Designing a minibinder against mycothiol acetyltransferase

How does a small protein grip a surface that is partly oily, partly charged and partly loop? The target, mycothiol acetyltransferase from Vibrionales, poses this problem at a site that mixes hydrophobic side chains, acidic groups and polar backbone. Covering hydrophobic groups is generally favorable, but any polar group taken out of water needs a new partner.

Target sequence: MQIRNAKVTDISSILELSMQINRQHHLGAPMVFAPASHGLADSEEYWLGLMLDPVGTFLVAVDAQQVVGFLVGKVTQNKGVSFIQSHKIARVNTIVVNDQVQSQGVGKALMKSFNQWAQASGAIELRLEVMEFNQQAKGFYESLGMETQSRTMSMRFEEN

Starting sequence of the 64-residue binder: SKEFIRRLALLVRRIFKEYGLEVLSVKEKDGYLFIRTEKGEESVNIIELTFNELRELIKKFKSN

The two are predicted to dock like this:
Amino acid sequence: MQIRNAKVTDISSILELSMQINRQHHLGAPMVFAPASHGLADSEEYWLGLMLDPVGTFLVAVDAQQVVGFLVGKVTQNKGVSFIQSHKIARVNTIVVNDQVQSQGVGKALMKSFNQWAQASGAIELRLEVMEFNQQAKGFYESLGMETQSRTMSMRFEEN
Amino acid sequence: SKEFIRRLALLVRRIFKEYGLEVLSVKEKDGYLFIRTEKGEESVNIIELTFNELRELIKKFKSN
Repeated sequence: MQIRNAKVTDISSILELSMQINRQHHLGAPMVFAPASHGLADSEEYWLGLMLDPVGTFLVAVDAQQVVGFLVGKVTQNKGVSFIQSHKIARVNTIVVNDQVQSQGVGKALMKSFNQWAQASGAIELRLEVMEFNQQAKGFYESLGMETQSRTMSMRFEEN
Repeated sequence: SKEFIRRLALLVRRIFKEYGLEVLSVKEKDGYLFIRTEKGEESVNIIELTFNELRELIKKFKSN
């Protein structure tokens, strides 16, 4: 299993993997996430935009010539607000592992490579968001030493 | 495949436009993509093309 930078020829594999996570999010929070089949062309444009982000990185995990996972993230810095620390912060946008190869260390290998790149880029902190329904992902991140920093609270208004 | 090359050409046109480059043509020959703009023409090996290389290609056009 190898971790490398994404190539333009990986786009089909990335889209297939993204459908897996889109389905998971729609099933877990349907009021937030549209069905996975919705807007396929817009999904391609979205991922290609992340691939070209000048402060980002897009990694793929390859096993037996098959892309079995990906991670996209970036390093950012707050520079314009005096009451907020101006540290460089690494942010994972998305990590996906093919559900047929889970528990083979693919997610850990992707995170390790991202953390090395992020630290080399000057980041001192790693942040990501995980939906509350996704307890498996939360457990994975906790096993890497991550802790909850904040919570997003929501309430829907009823209509008759 | 020819459909992949067509989609890649459309992607290249859209990306280059965002960086202020007008693509005049995109052609494939022998596994290479030939991109022509008002600044000149460059080629890349499609199979090995990464997005880092695409960004460097944009920089190369803009420096001409």

All structures and binding outcomes here come from computed models of the complex, not from measurements. Each candidate is made from the best design so far and compared with it. Target residues are always labelled as such, and all others belong to the binder.

1. Are E48Y in the binder's loop and R55W in helix 2 a good or bad idea for binding? The starting design has no reliable pose, so neither old residue has assignable contacts. Prediction: a bad idea, as computed binding drops. The candidate cannot be placed reliably either, which leaves the cost of trading two charges for aromatic rings unexplained.

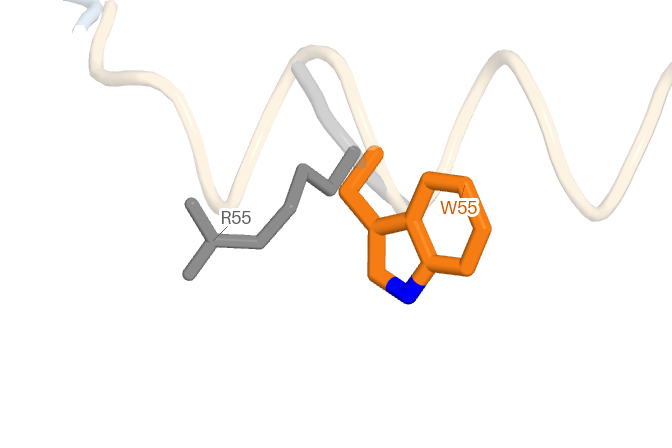
R55W is shown with the old side chain gray and the new one orange; target residues, blue in these close-ups, are too distant to appear here. Each close-up shows one of several predicted models, with close polar atoms joined by dashes; the text follows the consensus of the predictions, so the two can differ.

2. If we swap in L49Y, at a loop leucine whose partners are unknown, does the binder hold on any differently? Prediction: yes, its modelled hold weakens. Tyrosine adds a ring and a hydroxyl, but without a dependable pose we cannot tell which matters.

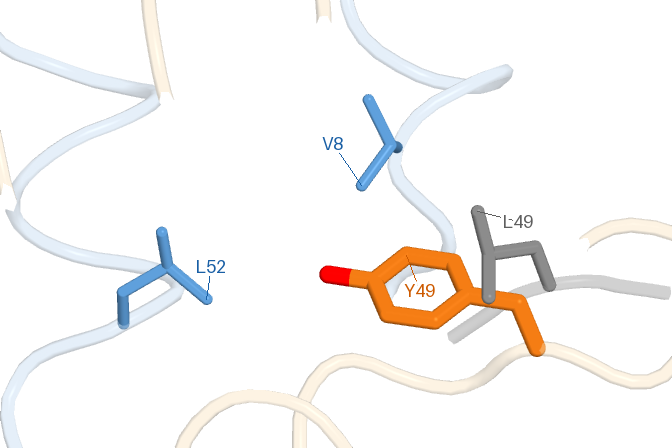
L49Y is shown with target V8 and L52.

3. Does L11D, replacing a helix 1 leucine with no established contacts, bring stronger predicted binding? Prediction: no, binding is expected to weaken. The pose remains uncertain, though aspartate is both charged and a poor helix former, and either property could hurt.

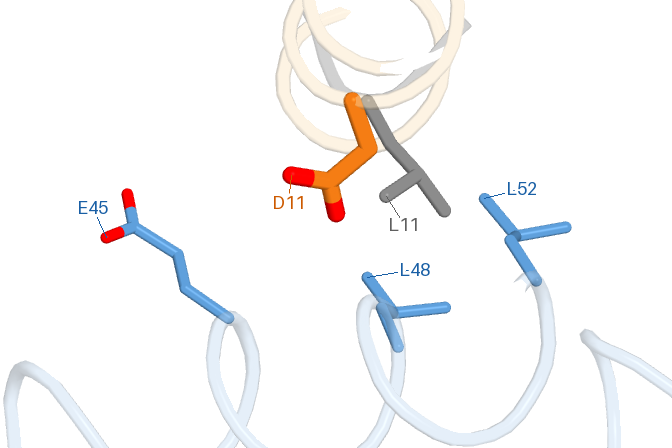
L11D is shown with target E45, L48 and L52.

4. Do I15V in helix 1 and I47T in the loop raise, lower or preserve modelled binding? Neither isoleucine has known partners. Prediction: they roughly preserve computed binding. There is still no trustworthy pose to interpret, and the starting design stays in place.

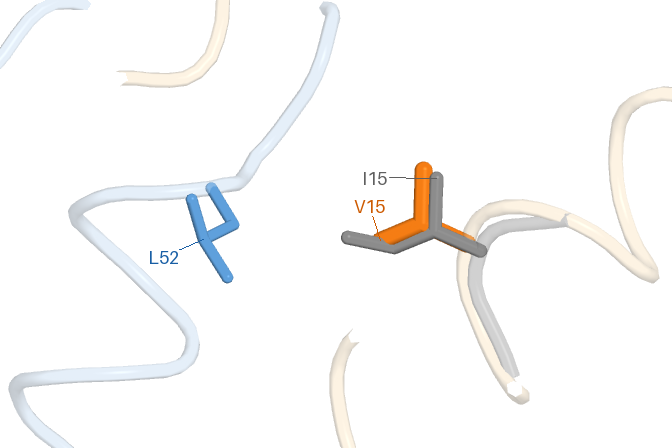
I15V is shown with target L52.

5. True or false: L49F in the loop and L54M in helix 2 would boost predicted affinity? Neither leucine has assignable contacts. Prediction: true, modelled affinity goes up, and both replacements are carried forward. The complex now has a well-defined pose. F49 forms a backbone-to-backbone hydrogen bond with target V8 and rests against target V8 and L52, while M54 lies against target L52 and P54. Together they probably cover this hydrophobic patch better, though this candidate cannot divide the credit.

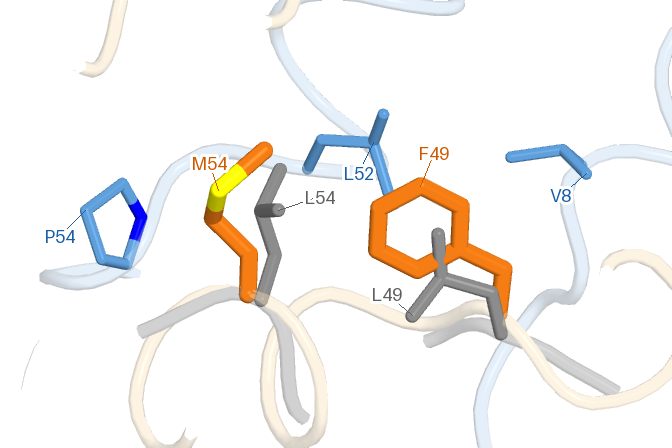
L49F and L54M are shown with target V8, L52 and P54.

6. Is M54L, returning leucine where methionine meets target L52 and P54, a good or bad idea? Prediction: a bad idea, as computed binding drops sharply. The pose becomes uncertain even with F49 present, which isolates M54 as important. Its flexible, unbranched chain may fit a surface that branched leucine cannot.

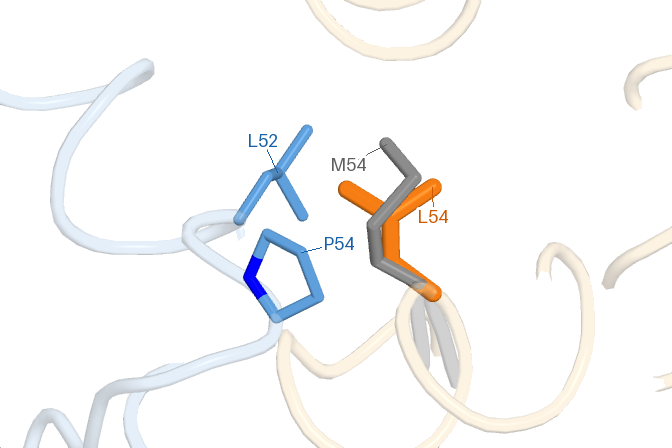
M54L is shown with target L52 and P54.

7. If we swap in F4K and I15Y in helix 1, does the hold change? F4 contacts target V8 and L48, and I15 contacts target L52 and P54. Prediction: yes, the modelled hold is far weaker. No reliable pose remains. Both replacements bring polar groups to hydrophobic contacts, so either could be responsible.

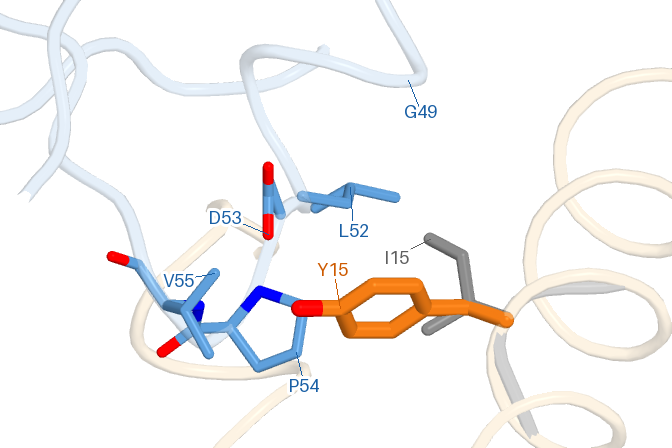
I15Y is shown with target G49, L52, D53, P54 and V55.

8. Do L8F and F51I bring stronger predicted binding than that of the best design so far? L8, in helix 1, grazes target V8 and L52. F51, in helix 2, sits against target N5, L52, G56, T57 and F58, and shares a backbone hydrogen bond with target M51. Prediction: no, computed binding weakens greatly. The binder can no longer be placed with confidence. A ring at position 8 may crowd the interface, or branched isoleucine may fit poorly at 51.

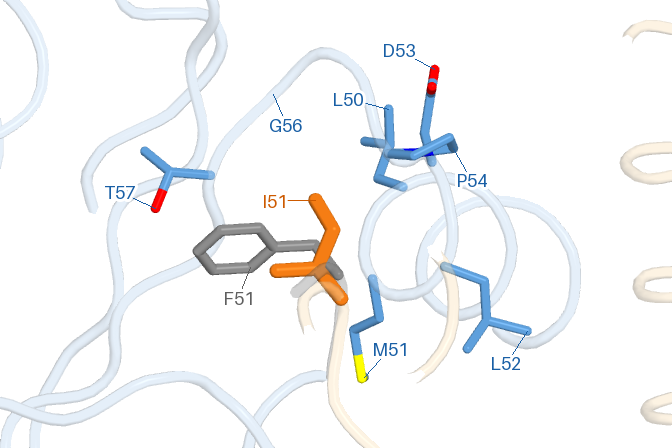
F51I is shown with target L50, M51, L52, D53, P54, G56 and T57.

9. Do R7Y and R14F in helix 1 raise, lower or preserve modelled binding? R7 touches target A41 and forms a salt bridge with target E44, while R14 pairs with target E45. Prediction: they lower expected binding greatly. The pose is no longer dependable, plausibly because neutral rings cannot replace the charge pairing with these glutamates.

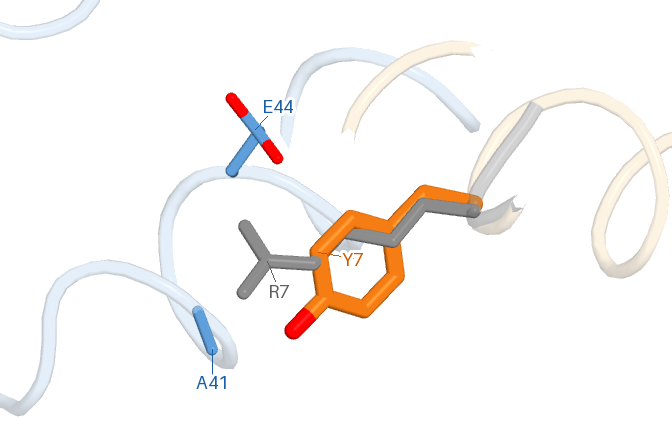
R7Y is shown with target A41 and E44.

10. True or false: F4L, shrinking the residue that lies against target V8 and L48, would boost computed affinity? Prediction: false, modelled affinity goes down. The binder shifts, and L4 meets target T9 instead. L11 trades target G49 for target V8, R14 takes over from R7 in pairing with target E44, and the backbone of I47 gains a hydrogen bond to target K7. Y19 loses target P54. The larger ring probably helps keep helix 1 seated, and the new contacts apparently do not compensate.

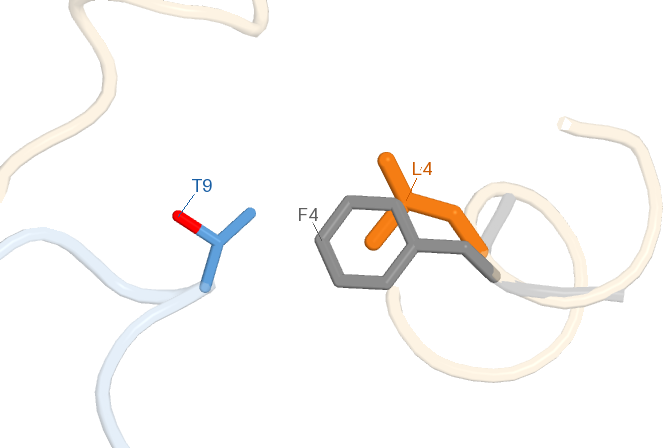
F4L is shown with target T9.

11. Are R7Y and I58N a good or bad idea? R7 meets target A41 and E44, and I58 in helix 2 touches target P54. Prediction: a bad idea, with a steep fall in computed binding. The pose is again unresolved. Both candidates containing R7Y fare badly, which suggests that the salt bridge matters, but neither tests it alone.

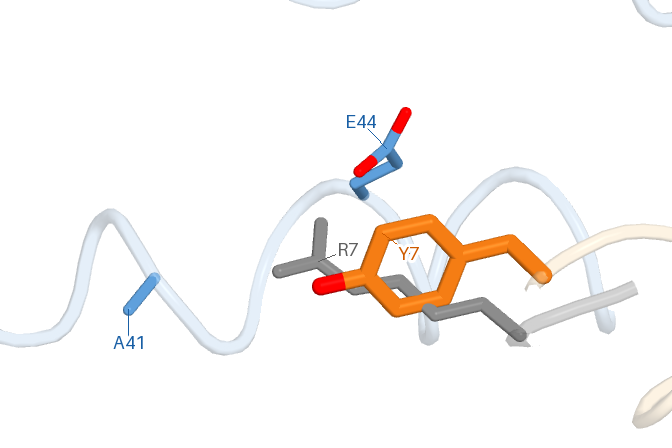
R7Y is shown beside target A41 and E44.

12. If we swap in F49L and R55Y, does the binder hold on differently? F49 covers target V8 and L52 and shares a backbone hydrogen bond with the former. R55 leans on target P54 and hydrogen-bonds to its backbone. Prediction: yes, it is expected to lose much of its hold. No clear pose emerges. Reduced hydrophobic coverage, loss of arginine's hydrogen bond, or both could account for this.

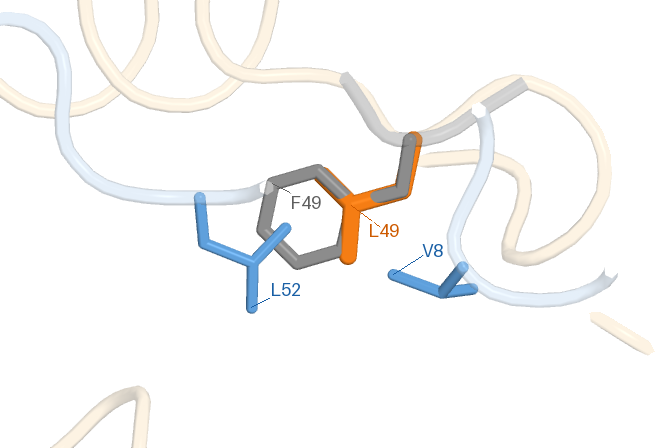
F49L is shown with target V8 and L52.

13. Does F51K bring stronger predicted binding, given that the phenylalanine lies against target N5, L52, G56, T57 and F58? Prediction: yes, modelled binding is far stronger, and K51 is carried forward. Lysine hydrogen-bonds to the backbone of target L50, D53 and V55. It keeps the backbone bond with target M51 and nestles against target M51, L52, G56, T57 and F58, although I58 loses target P54. A target helix ends here, and lysine's ammonium group probably satisfies free carbonyl oxygens, which a phenyl ring cannot do.

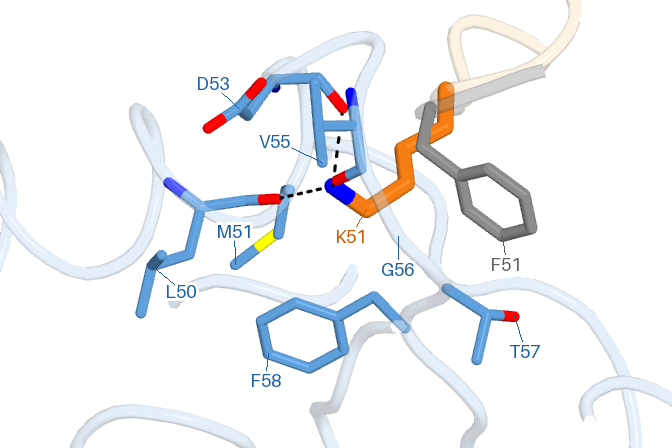
F51K is shown with target L50, M51, D53, V55, G56, T57 and F58.

14. Does L10R, at a helix 1 leucine with no lasting target contact, raise, lower or preserve modelled binding? Prediction: it roughly preserves computed binding and is not adopted. R10 forms a salt bridge with target E45, while L11 loses target L52. These changes may cancel, or the bridge may add little in competition with water.

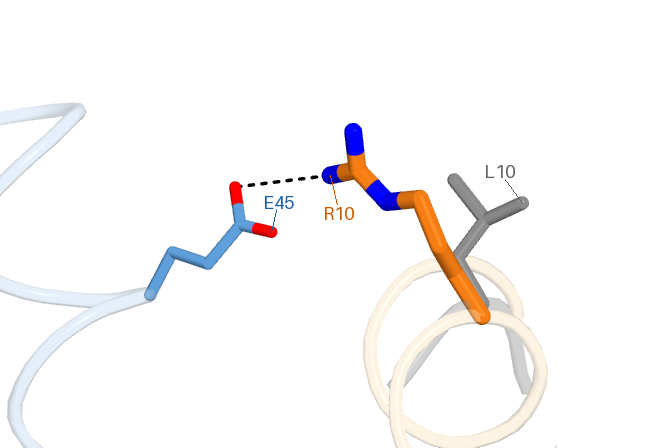
L10R is shown with target E45.

15. True or false: K51Y, replacing the lysine that bonds to the backbone of target L50, D53 and V55, would boost expected affinity? Prediction: false, modelled affinity falls sharply. Tyrosine hydrogen-bonds to target N5 and T57 and keeps much of the packing, and I58 regains target P54. However, lysine's side-chain bonds vanish, as does the bond from R55 to the backbone of target G56. This spot seems to prefer a charged donor aimed at its carbonyls.

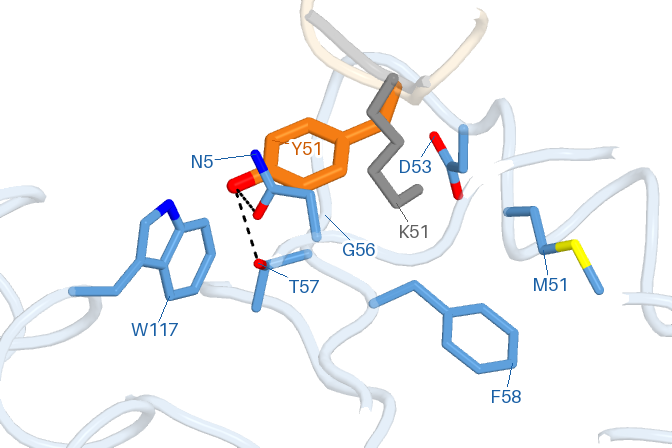
K51Y is shown with target N5, M51, D53, G56, T57, F58 and W117.

16. Are L10R and I47A together a good or bad idea? L10 has no steady partner, and I47 in the loop only brushes target K7 and T9. Prediction: a good idea, as computed affinity rises, and both are kept. R10 again pairs with target E45, L11 again loses target L52, and A47 still only brushes target K7 and T9. Since L10R alone changes little, I47A appears to make the difference, at least alongside R10. The contacts do not explain why.

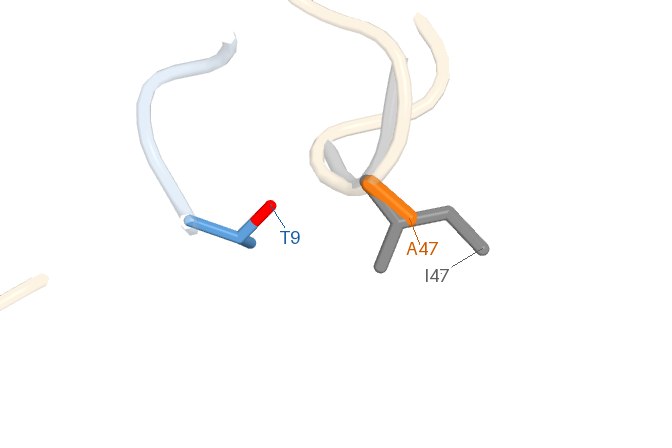
I47A is shown with target T9.

Candidate 16 is the best design overall. It carries L10R, I47A, L49F, F51K and L54M, has a confidently modelled interface, and is predicted to bind far better than the start.

Final sequence: SKEFIRRLARLVRRIFKEYGLEVLSVKEKDGYLFIRTEKGEESVNIAEFTKNEMRELIKKFKSN

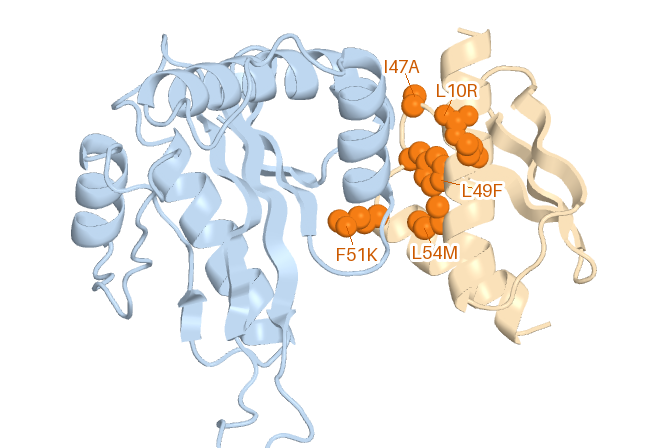
The final complex is shown with the target pale blue, the binder pale orange and the side chains that differ from the start as orange spheres.

What, then, does this target want? The predictions most clearly favor lysine at binder position 51, facing the backbone of target L50, D53 and V55, methionine at 54, against target L52 and P54, and phenylalanine at 4, against target V8 and L48. Single replacements support all three.

With less certainty, they favor hydrophobic F49, L11 and I15 over the same nonpolar patch, R55 at the backbone of target P54 and G56, arginines on helix 1 facing target E44 and E45, and a small alanine at 47. They argue against aromatic rings at 51, leucine at 4 or 54, and polar groups at the hydrophobic contacts. An extra salt bridge or hydrogen bond does not by itself ensure better predicted binding, so weigh each new contact against those it displaces.